Design review of a nanobody against the RNA polymerase alpha chain C-terminal domain from Pedobacter

Target sequence: MEKEDILDIPIEKLGFSSNFRRACDTMNVSTLNDITSVLPEQLINKKGFSYSWLGELSAYLDKKGLLHLLQRP

Starting nanobody sequence: EVQLVESGGGVVQPGGSLRLSCVASRIISNLIAMAWYRQTPGNQRDWLATILFGRLKKYADSVKGRFTVSRDNAKNTVYLQMNSLRPEDTALYYCRDEIREYWGQGTLVTVSS

The site was mostly helical, with a nonpolar surface formed by target P40, I44, Y51, L54, L67 and L70, bordered by polar residues including E41, N45, S58, D62 and Q71. The starting binder met it through CDR1 (S29, N30, I32, A33), CDR2 (L52, F53, R55, L56), CDR3 (E98, I99) and framework R71. Numbering is sequential along each chain, not an antibody scheme.

All structures and binding effects described here were computed, not measured. Each step was compared with the template, meaning the best design up to that point.

Step 1. The takeaway for L56V was that predicted binding held steady. In CDR2, leucine had rested against target E41 and I44, and valine kept both while also touching P40. A smaller nonpolar side chain apparently served equally well here. The template was unchanged.

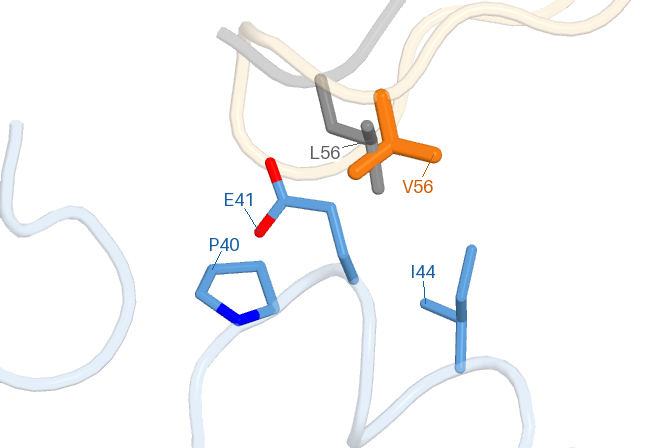
L56V beside target P40, E41 and I44, with the old side chain gray, the new one orange and target residues blue. Throughout, dashed lines are the polar contacts of just the one model drawn; some don't hold up in repeat predictions, and the text doesn't count them.

Step 2. The L52Q/F53W form was predicted to grip the target far less tightly. Binder L52 had contacted target I44 and Y51, while binder F53 lay among target P40, I44, L54 and L70. The variant could not be placed reliably, so its contacts were unknown. A polar amide or a larger ring could each have disturbed this nonpolar patch. Neither was kept.

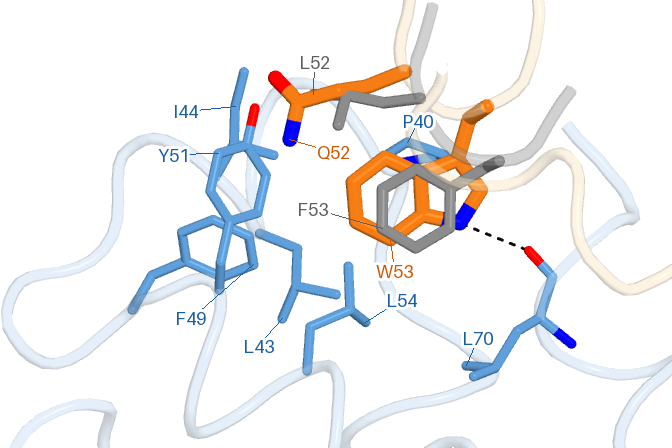
L52Q/F53W with target P40, I44, Y51, L54 and L70.

Step 3. Under N30H/F53L/L56V, modelled binding improved. In CDR1, histidine kept the asparagine's contact with target L67 and added a hydrogen bond to target D62. Binder L53 still met target P40, L54 and L70, though not I44, and binder V56 sat as in step 1. Since L56V alone had been neutral, the gain probably involved one or both of the other substitutions. All three entered the template.

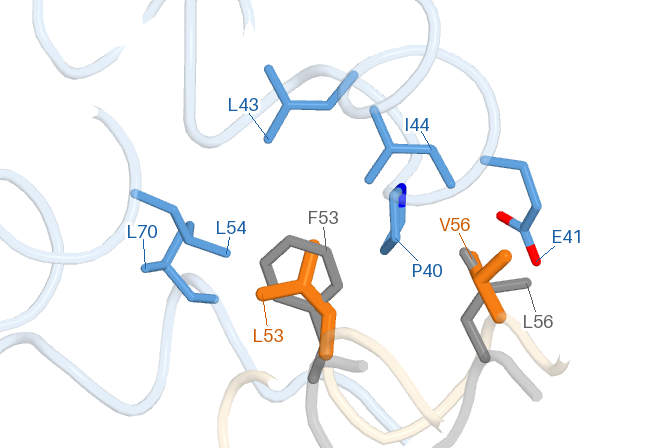
F53L and L56V with target P40, E41, I44, L54 and L70.

Step 4. For L52G/L53T, predicted binding deteriorated sharply. These binder leucines had together covered target P40, I44, Y51, L54 and L70, and no dependable arrangement of the complex emerged without them. Glycine removes a side chain and threonine is short and partly polar, so lost nonpolar coverage was a likely cause. The template stood.

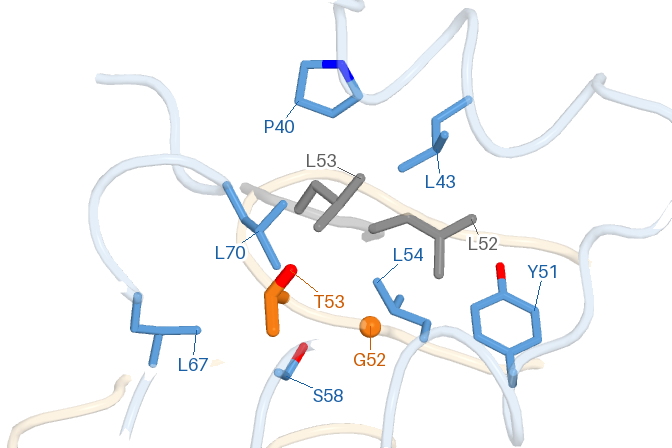
L52G/L53T with target P40, Y51, L54 and L70.

Step 5. The I32L/T50N form was predicted to hold the target more tightly and became the template. Binder I32 had lain against target L54 and L67, whereas leucine met Q71. At binder position 50 in CDR2, threonine and asparagine both only grazed target Y51. The contacts did not explain the gain, and this step could not divide it between the substitutions.

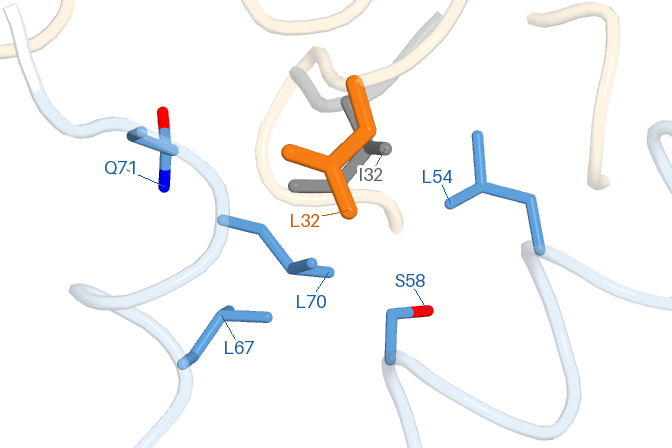
I32L with target L54, L67 and Q71.

Step 6. With R55D, computed binding improved. The CDR2 arginine had touched target P40, formed a salt bridge with E41 and hydrogen-bonded to the P73 backbone, while aspartate made no lasting contact. Elsewhere, binder H30 moved its hydrogen bond from target D62 to S58, and binder S29 bonded to D62. Binder L32 left target Q71, and binder L53 left target P40. The gain may have come from this resettling of the interface, since the aspartate's own contacts could not account for it. R55D was carried forward.

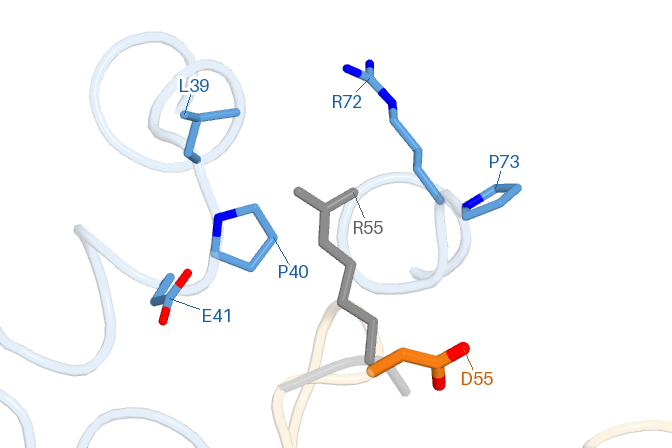
R55D near target P40, E41 and P73.

Step 7. The result for L53V was weaker predicted binding. In this template the leucine contacted target I44 and L54, and valine kept both and added L70. Contacts alone therefore did not explain the loss, though the shorter, beta-branched side chain may have filled the space less well. Leucine stayed.

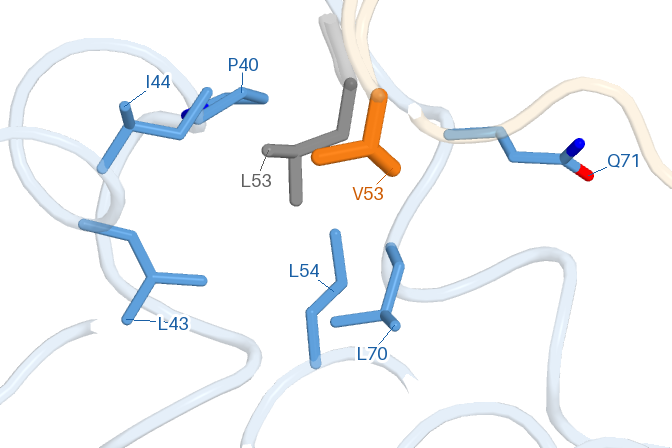
L53V with target P40, I44, L54 and L70.

Step 8. The L32N/V56I/I99F form had a much weaker predicted grip. In the template, binder L32 now touched target L70, binder V56 met target P40, E41 and I44, and binder I99 in CDR3 lay against target L54 and G55. The variant's position on the target was uncertain. Added polarity at 32 or added bulk at 99 were plausible causes, but no substitution was isolated, and all were dropped.

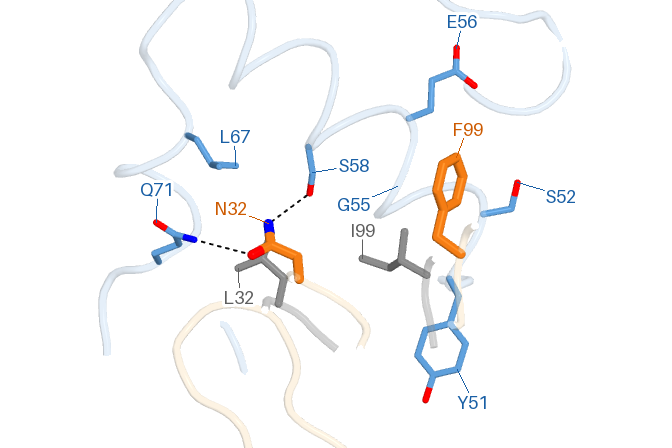
L32N and I99F with target Y51, G55, S58, L67 and Q71.

Step 9. Under S29D/K58R, modelled binding was preserved. Binder S29 had hydrogen-bonded to target D62, and aspartate instead put one negative charge beside another. Binder K58 in CDR2 had only brushed target I44 and N45, whereas arginine hydrogen-bonded to N45. The effects may have cancelled, or both may have been small. The template was retained.

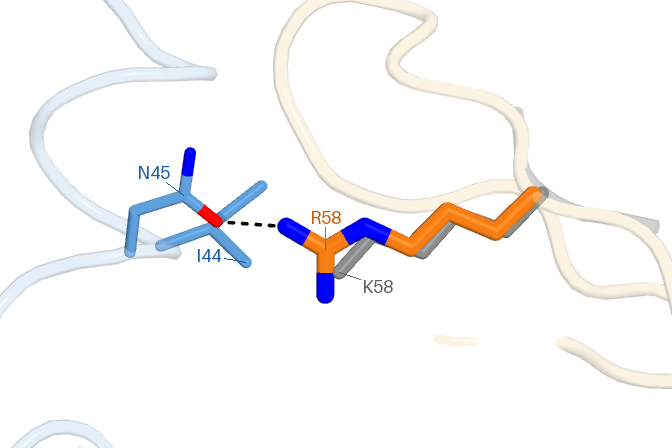
K58R beside target I44 and N45.

Step 10. For A33W, predicted binding fell steeply. The CDR1 alanine had sat against target Y51, and the tryptophan variant gave no trustworthy model of the complex. A large indole ring probably could not fit where a methyl group had been. Alanine stayed.

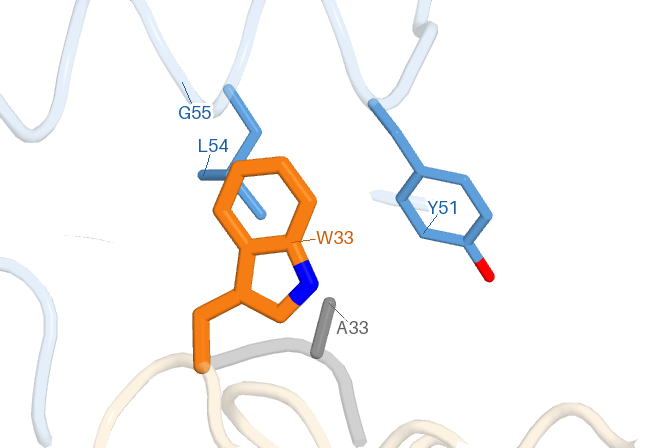
A33W with target Y51, L54 and G55.

Step 11. The L32V form was expected to grip far less tightly. Leucine had contacted target L70, while valine met L54 instead. Binder H30 lost its contact and hydrogen bond with target S58 and bonded to D62, and binder S29 lost its bond to D62. This suggested that the side chain at 32 influenced how the rest of CDR1 sat. The substitution was discarded.

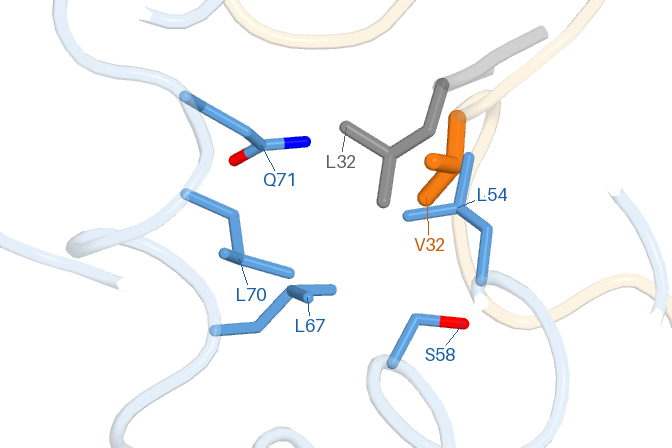
L32V with target L54, S58, L67 and L70.

Step 12. Under L32I/L52V, predicted binding was impaired. Binder position 32 traded target L70 for L54 and L67, while binder V52 kept the leucine's contacts with target I44 and Y51. Binder L53 gained target P40 and L70, but the hydrogen bonds from binder S29 to target D62 and binder H30 to target S58 disappeared. Those losses echoed step 11 and cast suspicion on position 32. The template did not change.

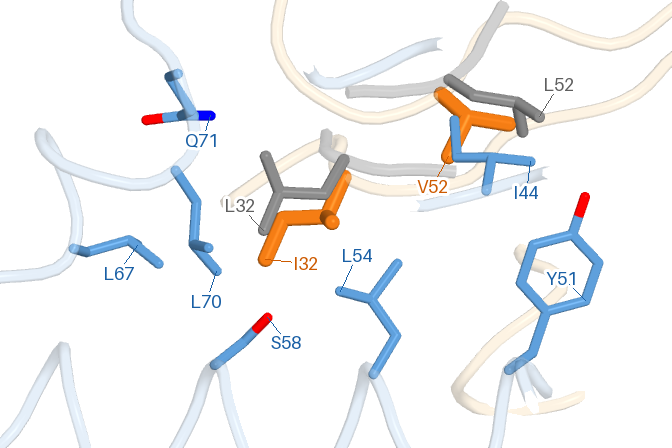
L32I/L52V with target I44, Y51, L54, L67 and L70.

Step 13. For L52V alone, computed binding improved. Valine again touched target I44 and Y51, binder L53 gained target P40 and L70, and binder G54 formed a backbone-to-backbone hydrogen bond with target L70. The shorter side chain may have let CDR2 settle closer. This variant became the template. Because it differed from step 12 only at binder position 32, it also traced that earlier loss to L32I.

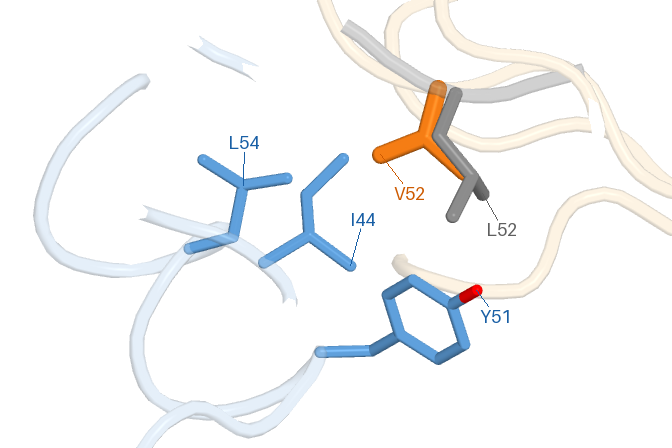
L52V with target I44, Y51 and L54.

Step 14. The L53F form was predicted to hold the target less tightly. Phenylalanine kept the leucine's contacts with target P40, I44, L54 and L70 and extended to L43 and F49, but binder H30 lost its hydrogen bond to target S58. The larger ring may have shifted the binder at a cost to CDR1. With step 7, this suggested that fit mattered more here than the breadth of contact. Leucine was retained.

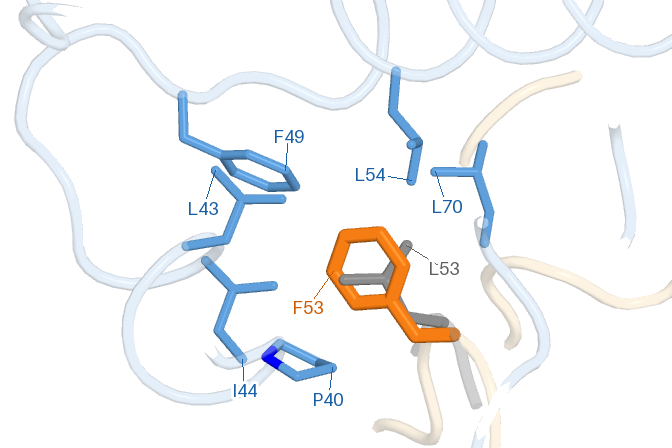
L53F with target P40, L43, I44, F49, L54 and L70.

Step 15. With N50G, modelled binding was essentially unchanged. Binder N50 by now hydrogen-bonded to target Y51, whereas glycine made no persistent contact, and binder V52 lost touch with target I44. The asparagine's bond therefore seemed to contribute little overall. The template kept N50.

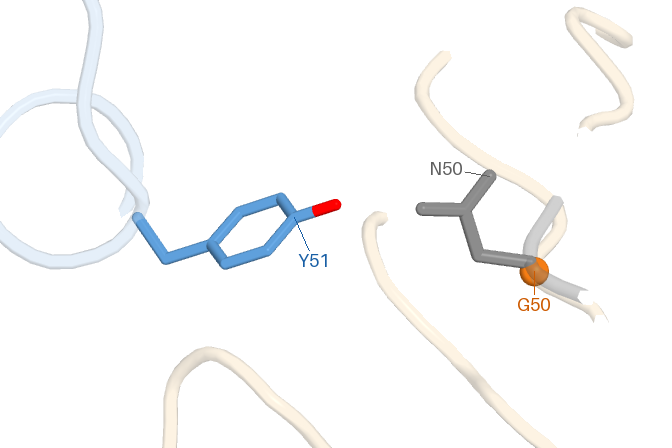
N50G beside target Y51.

Step 16. For A33I/E98I, predicted binding deteriorated greatly. Binder A33 and CDR3 residue E98 had both rested against target Y51, and the variant could not be positioned with any certainty. Crowding at 33 would agree with step 10, although replacing the glutamate may also have mattered. Neither substitution was kept.

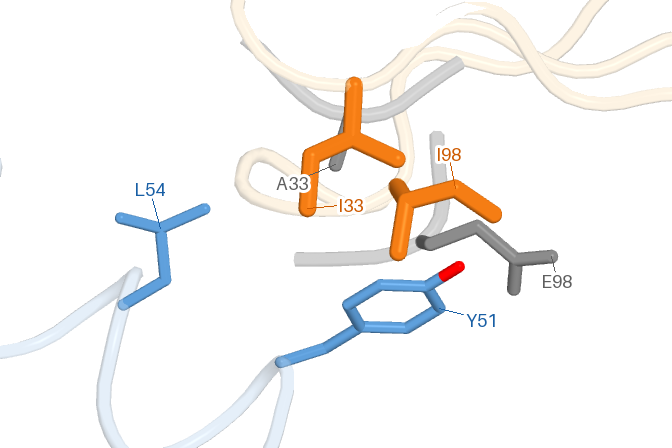
A33I/E98I with target Y51 and L54.

Step 17. The G54E/D55V form had a weaker predicted grip. Binder E54 touched and hydrogen-bonded to target Q71, but the glycine's backbone bond to target L70 was gone. Binder V55 met target P40, where aspartate had been free of the target. The new contacts may not have repaid the lost bond or glycine's conformational freedom, though the two substitutions were not separated. Both were dropped.

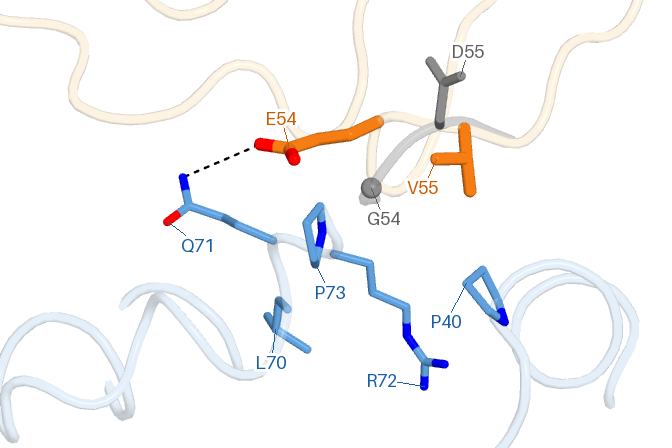
G54E/D55V with target P40, L70 and Q71.

The best design overall came from step 13 and carried N30H/I32L/T50N/L52V/F53L/R55D/L56V. Its predicted binding was far better than that of the starting nanobody, and its interface was modelled with confidence.

Final nanobody sequence: EVQLVESGGGVVQPGGSLRLSCVASRIISHLLAMAWYRQTPGNQRDWLANIVLGDVKKYADSVKGRFTVSRDNAKNTVYLQMNSLRPEDTALYYCRDEIREYWGQGTLVTVSS

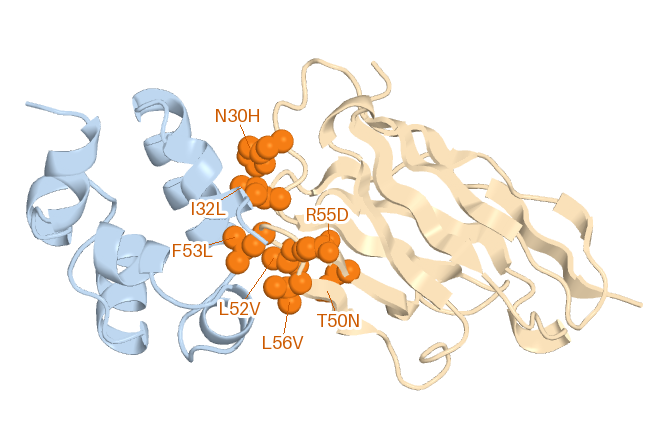
The whole final complex, with the target pale blue, the binder pale orange and side chains that differ from the start as orange spheres.

Against this target, the predictions favored modest aliphatic side chains on the nonpolar surface. In CDR2, valine was preferred to leucine at binder position 52, against target I44 and Y51. Leucine was preferred to valine and phenylalanine at binder 53, among target P40, I44, L54 and L70. Either valine or leucine served at binder 56. In CDR1, leucine at binder 32, beside target L70, did better than isoleucine or valine, and position 33 appeared to need a small residue against target Y51.

The favored design also had histidine at binder 30, hydrogen-bonded to target S58, and glycine at binder 54, bonded through its backbone to target L70. Binder E98 lay against target Y51, binder I99 met target L54 and G55, and binder K58 hydrogen-bonded to target N45, though none of these five binder residues was varied alone. Binder 50 tolerated glycine, and aspartate was favored over arginine at binder 55 despite the lost salt bridge.

The predictions argued against bulk at binder 33, beta-branching at binder 32, and changing binder 52 and 53 together to residues that were polar, very small or very large. They also cautioned against adding contacts for their own sake, since several variants touched more of the target and were still predicted to bind less well.